The starting design was a 94-residue helical minibinder against a DUF4878 domain-containing protein from a Poribacteria bacterium.

Target sequence, possibly one domain of the protein: MKPRYLLLSILLILACSNRNTPQAVCEDFIYNYYQRADQTAALQLSHALAAEKLTDEIARVSEVRTPGQQVDEMPKIEYELIGKEEESTHVLFNYKLTIEIRGATTHTRKVVIQTEQIDGRWKVVNFDEY

Starting binder: GVEEIIEEIEELLKEVVETGDKEIEKELIKTILEALDIALSLSEEQKEKLMDAMEMAIIRVLFLPLIIVPTSDGSDEKDVEYLKRFARKALRRQ

A model of the two together, with the target as the first chain:
Amino acid sequence: MKPRYLLLSILLILACSNRNTPQAVCEDFIYNYYQRADQTAALQLSHALAAEKLTDEIARVSEVRTPGQQVDEMPKIEYELIGKEEESTHVLFNYKLTIEIRGATTHTRKVVIQTEQIDGRWKVVNFDEY
Amino acid sequence: GVEEIIEEIEELLKEVVETGDKEIEKELIKTILEALDIALSLSEEQKEKLMDAMEMAIIRVLFLPLIIVPTSDGSDEKDVEYLKRFARKALRRQ
Repeated sequence: MKPRYLLLSILLILACSNRNTPQAVCEDFIYNYYQRADQTAALQLSHALAAEKLTDEIARVSEVRTPGQQVDEMPKIEYELIGKEEESTHVLFNYKLTIEIRGATTHTRKVVIQTEQIDGRWKVVNFDEY
Repeated sequence: GVEEIIEEIEELLKEVVETGDKEIEKELIKTILEALDIALSLSEEQKEKLMDAMEMAIIRVLFLPLIIVPTSDGSDEKDVEYLKRFARKALRRQ
């Protein structure tokens, strides 16, 4: 392997391993909250209003099912970044979610996710569907 | 009327949560389908009340992520048909 390819490989590995960025936190939030329906795991990535919303939601959902419980026929949810707005204290992301149930029609929703850095860690501080 | 369907959904959901009885769960899914059959013919106020009442039942028996559950501001035909297909599929698995 030529030295320049080894260096490129190392840089790619390092880039893939950094999950403490605004976008990586959003992707992890979408994975846990939307793709896995795991509000408890999503809460770990959250702060402020997002954490308050998830805490309230966990309490409501726990009356009827175990959070994060999976079934074979769960919808497949894909996401696409459609907008990003960087500000001095926060980064705001817009995603298009595509919801697909096997043998059924595709449905789409949009979500806005707001992140802020809290004690050196990026967190989701709010999210809304529109 | 719609109030009777809402009361039935609430009662069936309570029984399903308390007992886990598969026959009661089937009845709840059938009642959800009945509610969805009339949802588009309801006033916006009635539709909102019906969807609010069904939210926890849908989560319990259909295991849908909350983003897929119809909101009080979204009651278009596409959302209703989506839920009906999912509910029919869940009923066949029973």

All structures and effects on binding described here were computed, not measured in an experiment.

Binder Leu13, Val17, Met56, Ile59 and Arg60 gathered around target Val61 and Val64, beside a salt bridge from binder Glu55 to target Arg60. A binder loop, Phe63 to Pro65, lay along the target loop spanning Arg65 to Pro75. Binder Ile67 and Ile68 reached a patch including target Tyr34, Pro75 and Ile99, while binder Tyr82 and Phe86 covered target Ile101.

## Variant 1

With Val17Arg, Ile59Val, Lys78Tyr and Tyr82His, the predicted association deteriorated sharply. Binder Val17 had rested on target Val64, Ile59 on target Val61 and Arg65, and Tyr82 on target Ile101, while Lys78 had no steady partner. The variant could not be placed reliably. Disturbing several nonpolar contacts at once may explain the loss.

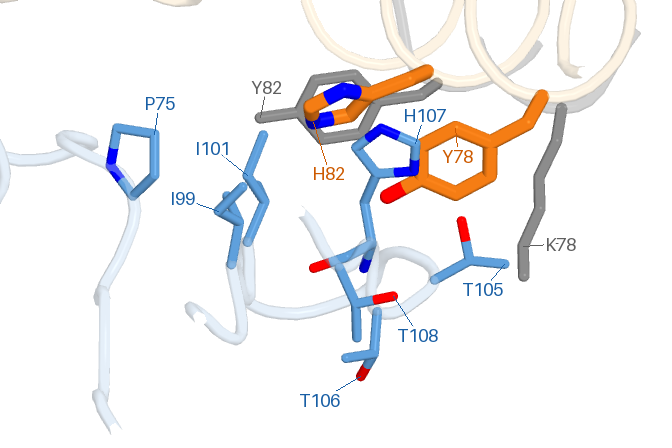
Tyr82His and Lys78Tyr overlaid on the earlier pose, with old side chains gray, new ones orange, and target residues including Ile101, Thr105 and His107 blue. In every panel, a dashed line is a polar contact in that particular model; the discussion ignores those that don't recur across predictions.

## Variant 2

With Met56Ile, modelled binding came out weaker than for the running best, still the starting design. Methionine had lain against target Arg60 and Val64, and no dependable pose emerged with isoleucine. A shorter, branched side chain may fit that helix surface less easily than flexible methionine.

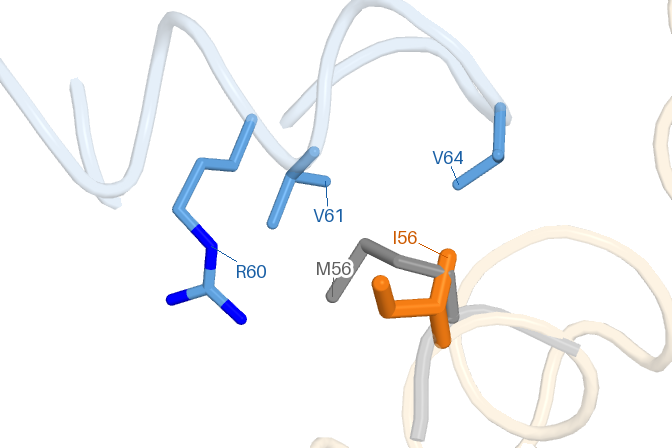
Met56Ile overlaid on the earlier pose beside target Arg60, Val61 and Val64.

## Variant 3

Together, Met56Tyr, Leu64Gln, Leu66Pro and Ile67Gly were predicted to hurt binding badly. The original side chains had covered target residues including Val64, Pro75, Glu57 and Tyr34, respectively, and the new arrangement was uncertain. Proline and glycine both tend to destabilize helices, so the binder may have lost local structure as well as packing.

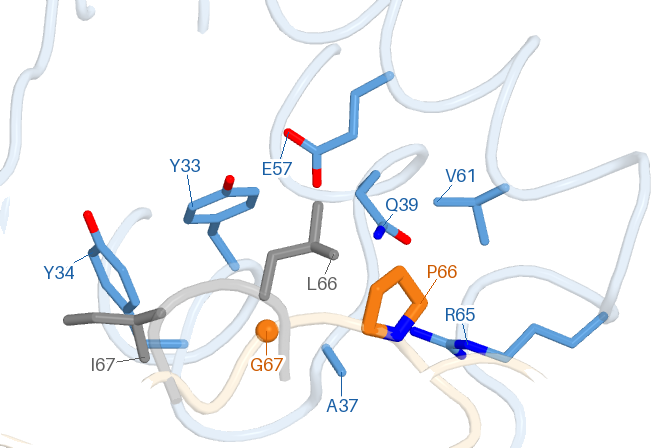
Ile67Gly and Leu66Pro overlaid on the earlier pose near target Tyr34, Ala37 and Glu57.

## Variant 4

With Ile67Gly alone, the computed association deteriorated greatly. Isoleucine had nestled against target Tyr34, Leu97, Arg109 and Glu129, with a backbone hydrogen bond to that arginine. The glycine variant found no convincing pose, suggesting that this side chain anchored the interface, supported its own helix, or both.

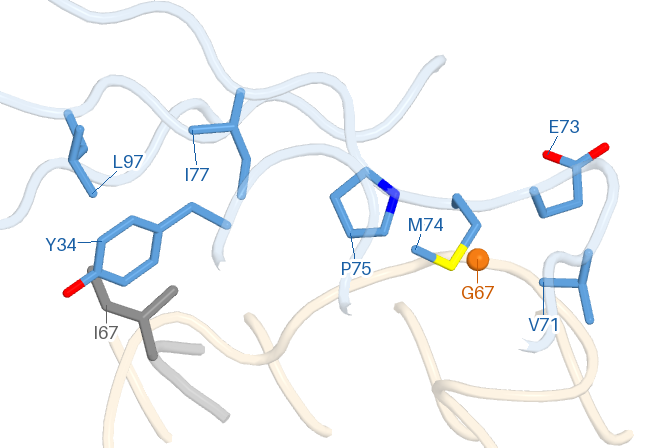
Ile67Gly overlaid on the earlier pose near target Tyr34, Pro75 and Leu97.

## Variant 5

With Ile59Asp, predicted binding came out weaker than for the running best. Isoleucine had leaned on target Val61 and Arg65, whereas the aspartate's placement was unresolved. Burying a carboxylate beside valine probably cost more than the nearby arginine could repay.

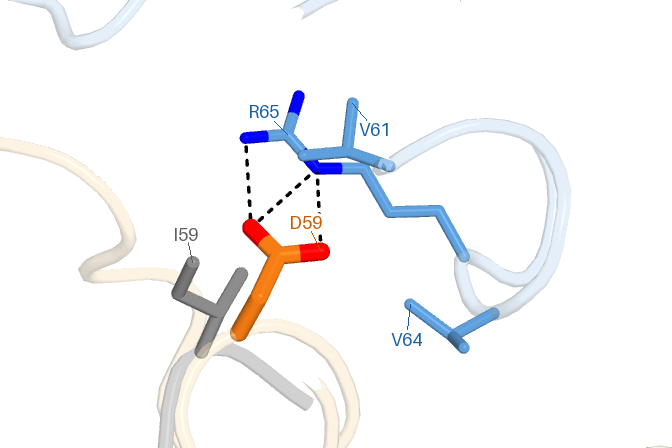
Ile59Asp with target Val61, Val64 and Arg65.

## Variant 6

The Phe63Gly mutation helped modelled binding. The ring had sat against target Arg65, Gln69 and Val71, while glycine instead formed a main-chain hydrogen bond with the backbone of target Asp72. Binder Ile67 also took over from Pro65 in contacting target Pro75. Removing the ring plausibly let the two loops settle together, and this variant became the running best.

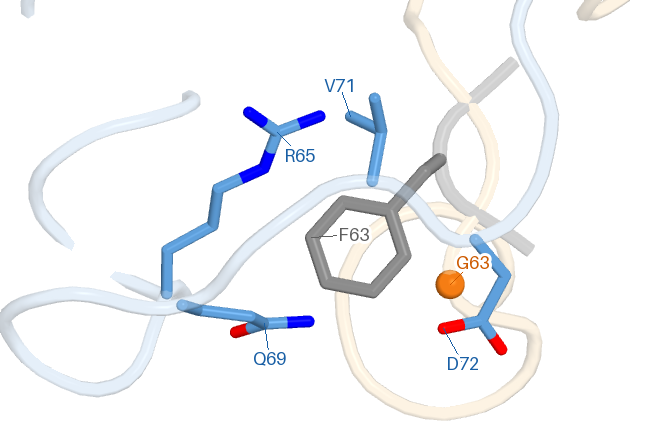
Phe63Gly with target Arg65, Gln69, Val71 and Asp72.

## Variant 7

With Pro70Arg, the predicted association improved greatly. Proline had only grazed target Arg109. Arginine made a hydrogen bond to target Tyr33 and a salt bridge to target Glu57, despite approaching the positive charge of target Arg60. Binder Leu64 also gained contact with target Val71 and Glu73. The benefit could have come from the new polar contacts or from relieving proline's constraint on the helix. The mutation was carried forward.

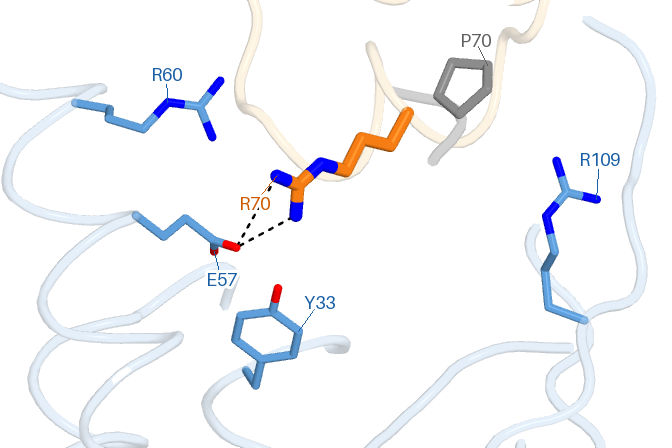
Pro70Arg with target Tyr33, Glu57, Arg60 and Arg109.

## Variant 8

With Lys22Leu, computed binding came out about equal to the running best. Lysine had merely brushed target Gln69, and leucine found no lasting partner, as might be expected at the edge of an interface. Lysine stayed.

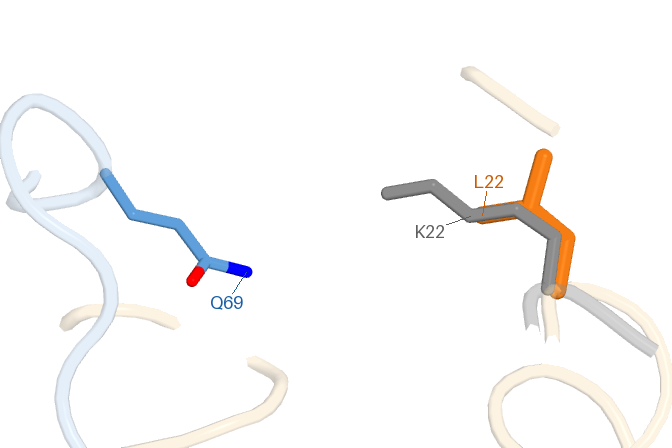
Lys22Leu with target Gln69.

## Variant 9

The Leu64Phe mutation was neutral for predicted binding and was not kept. Phenylalanine covered target Val71 and Glu73, as leucine had, and added a backbone hydrogen bond to target Arg65. Meanwhile, binder Gly63 lost a backbone bond to target Val71, so the gains and losses may have cancelled.

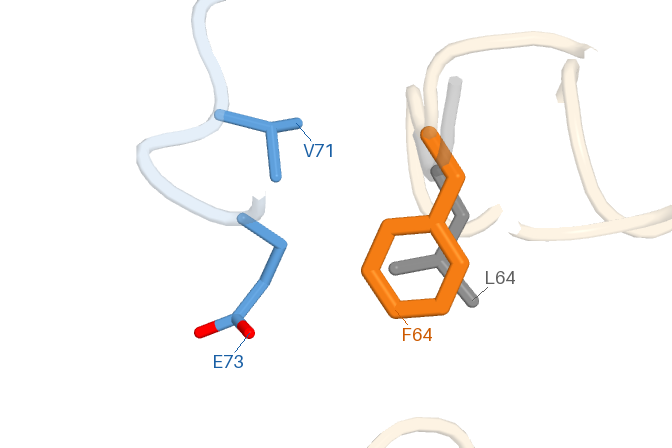
Leu64Phe with target Val71 and Glu73.

## Variant 10

With Ile59Trp, Leu62Val, Ile67Met and Tyr82Ser, the modelled association deteriorated sharply, and the pose shifted. Tryptophan reached target Gln39 but left target Val64, while methionine kept target Tyr34 but left target Pro75. Serine gave up tyrosine's packing on target Ile101 and Ala104 and its hydrogen bond to target Glu73. Binder position 62 stayed peripheral. Extra bulk at 59 and lost aromatic surface at 82 were plausible causes, though neither was isolated.

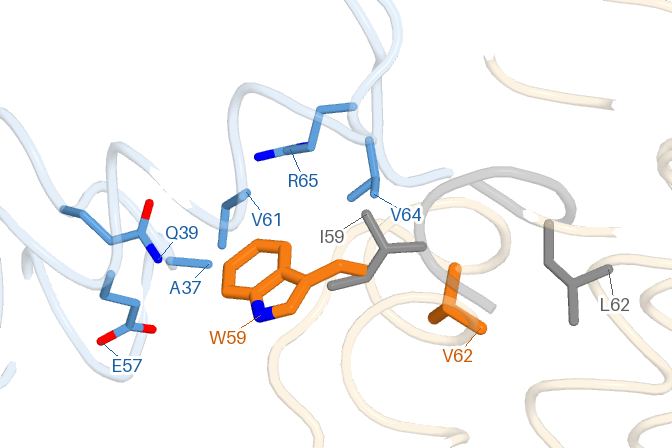
Ile59Trp and Leu62Val near target Gln39, Val61, Val64 and Arg65.

## Variant 11

With Leu66Asn, predicted binding came out weaker than for the running best. Leucine had rested against target Glu57, and asparagine hydrogen-bonded to target Gln39 and Glu57. Polar groups must give up water to pair with each other, so the new bonds may not have made up for the lost packing.

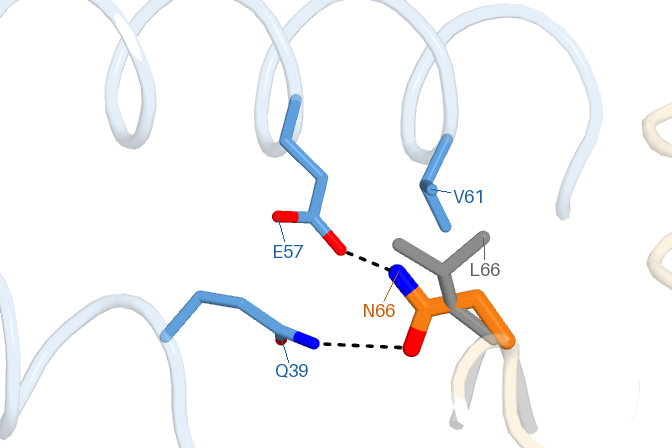
Leu66Asn with target Gln39, Glu57 and Val61.

## Variant 12

The combination of Leu62Met, Ser72Leu, Gly74Leu and Phe86Gln helped computed binding. Binder Leu72 settled onto target Ile101, which serine had hardly reached. Binder Met62 and Leu74 had no steady partners, and Gln86 gave up most of phenylalanine's contact with target Val71 and Glu73. Binder Ile59 and Arg60 gained backbone hydrogen bonds to target Gln69. The nonpolar contact at 72 was an appealing explanation, but no single mutation could be credited. All four entered the running best.

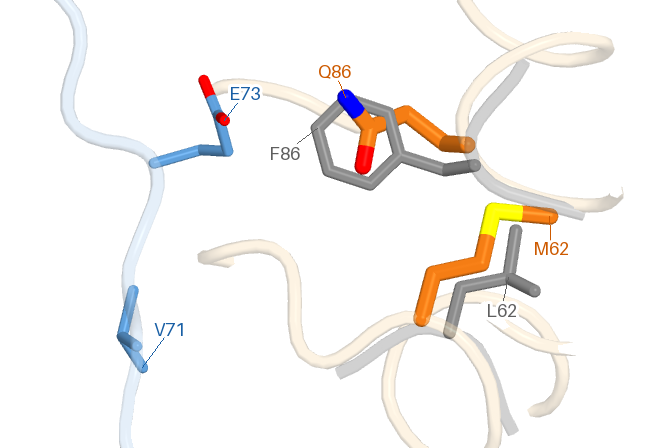
Phe86Gln and Leu62Met with target Val71 and Glu73.

## Variant 13

With Thr31Ala, Glu55Tyr, Leu72Lys and Lys78Asp, the predicted association deteriorated greatly. Binder position 55 lost its salt bridge to target Arg60, and Lys72 only skimmed target Ile101. Binder positions 31 and 78 made little or no contact before or after, so the other two looked the likelier causes.

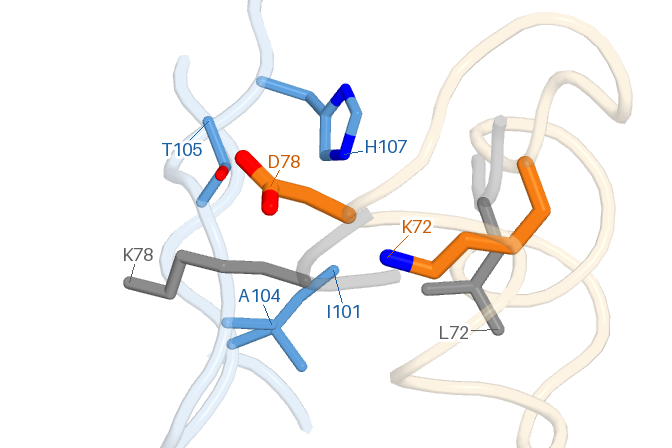
Leu72Lys and Lys78Asp with target Ile101, Ala104, Thr105 and His107.

## Variant 14

With Gly63Glu, modelled binding came out level with the running best, which kept glycine. By then glycine touched the target loop only lightly, and glutamate lay against target Gln69. This suggested that the earlier gain owed more to removing phenylalanine than to anything unique to glycine.

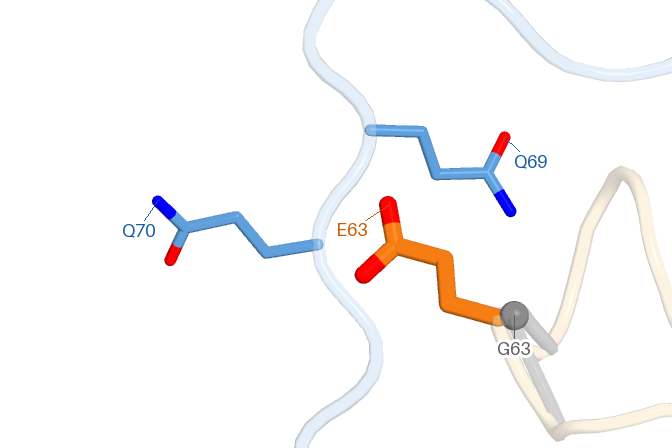
Gly63Glu with target Gln69 and Gln70.

## Variant 15

The Arg85Leu mutation was predicted to be neutral for binding and was not kept. Arginine's hydrogen bond to the backbone of target Gly103 disappeared, and leucine made no steady contact. Either that bond contributed little, or new packing between binder Lys78 and target Ala104 compensated.

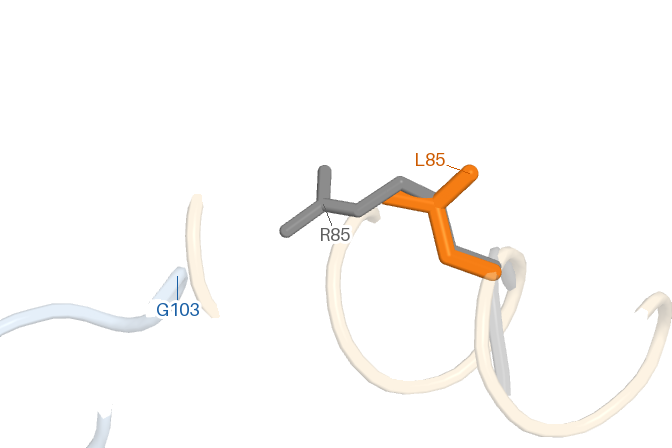
Arg85Leu with target Gly103.

## Variant 16

With Asp76Gln, the computed association seemed to hold. Glutamine remained against target Thr105 without aspartate's hydrogen bond, while binder Asp79 gained one to that threonine, perhaps filling the gap. The running best was unchanged.

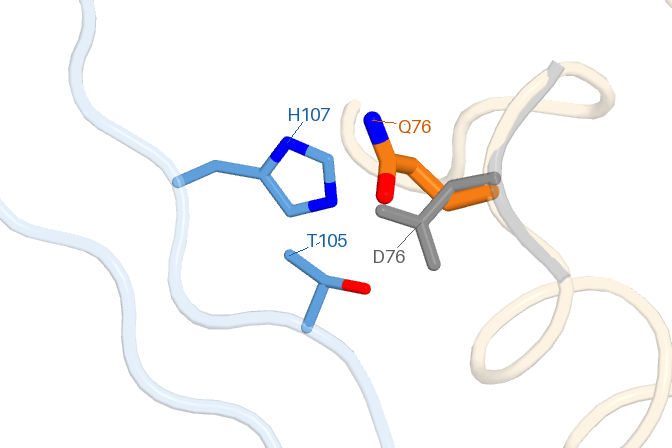
Asp76Gln with target Thr105 and His107.

## Variant 17

With Ile59Arg, Arg70Asn, Lys78Ile and Asp79Ala, predicted binding came out far weaker than for the running best. In a shifted pose, binder Arg59 left the target valines and took over position 70's salt bridge to target Glu57, while Asn70 only grazed target Arg109. Binder Ile78 met target Gly103 and Ala104, but Ala79 lost the hydrogen bonds to target Thr105 and His107. Binder Leu13 and Val17 also came off target Val64, and binder Glu55 lost its salt bridge, so the damage appeared widespread.

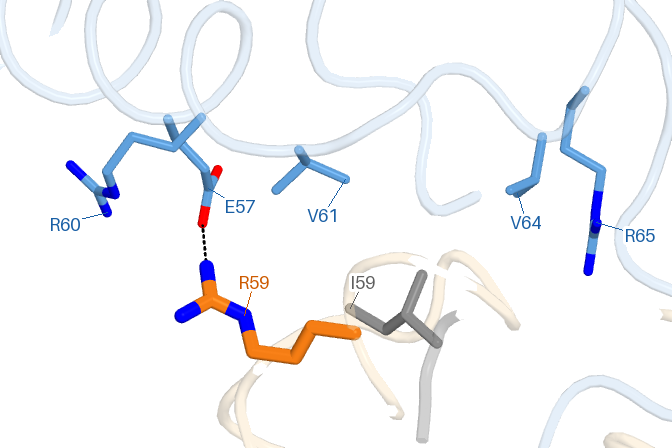
Ile59Arg near target Glu57, Arg60, Val61 and Val64.

## Variant 18

The Arg70Ile mutation was neutral for modelled binding, and arginine stayed. Isoleucine just brushed target Tyr33, losing the salt bridge to target Glu57 and a backbone bond to target Arg109, but also avoiding the like charge of target Arg60. The large gain from Pro70Arg may therefore have come mainly from removing proline.

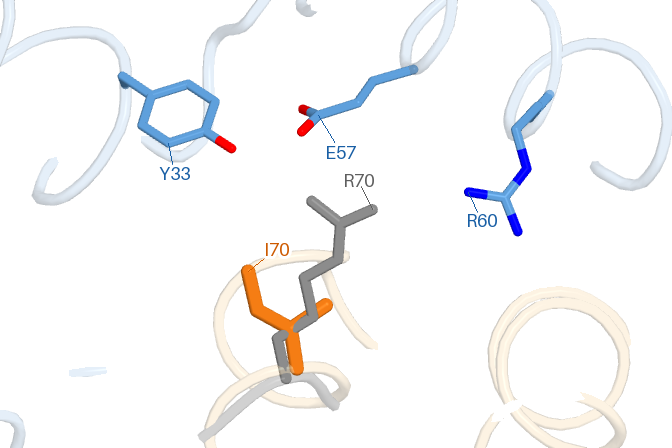
Arg70Ile with target Tyr33, Glu57 and Arg60.

## What the predictions favor

The overall best was variant 12, carrying Leu62Met, Phe63Gly, Pro70Arg, Ser72Leu, Gly74Leu and Phe86Gln. It had a confidently modelled interface and was predicted to bind far better than the start.

Final binder: GVEEIIEEIEELLKEVVETGDKEIEKELIKTILEALDIALSLSEEQKEKLMDAMEMAIIRVMGLPLIIVRTLDLSDEKDVEYLKRQARKALRRQ

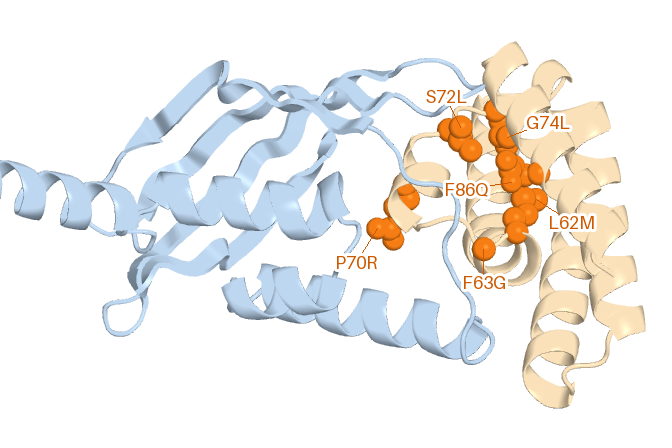
The final complex, with the target pale blue, the binder pale orange and side chains that differ from the start as orange spheres.

The predictions favor nonpolar coverage of three areas on this target. Binder Leu13, Val17, Met56 and Ile59 cover the helix bearing target Val61 and Val64. Binder Ile67 and Ile68 cover the patch around target Tyr34 and Pro75, and binder Thr71, Leu72 and Tyr82 surround target Ile101. Single mutations most directly support flexible methionine at binder position 56 and aliphatic side chains at 59, 66 and 67. Leucine at 72, an aromatic at 82, and acids at 55 and 79 facing target Arg60 and His107 also look worth keeping, though they were only changed in combinations.

On the binder, the predictions argue against phenylalanine at 63, proline at 70, glycine at 67, and trading nonpolar packing for small polar groups at 59 or 66. Positions 22, 64, 76 and 85 each tolerated a single substitution, and an added hydrogen bond or salt bridge was not by itself a reliable sign of stronger predicted binding.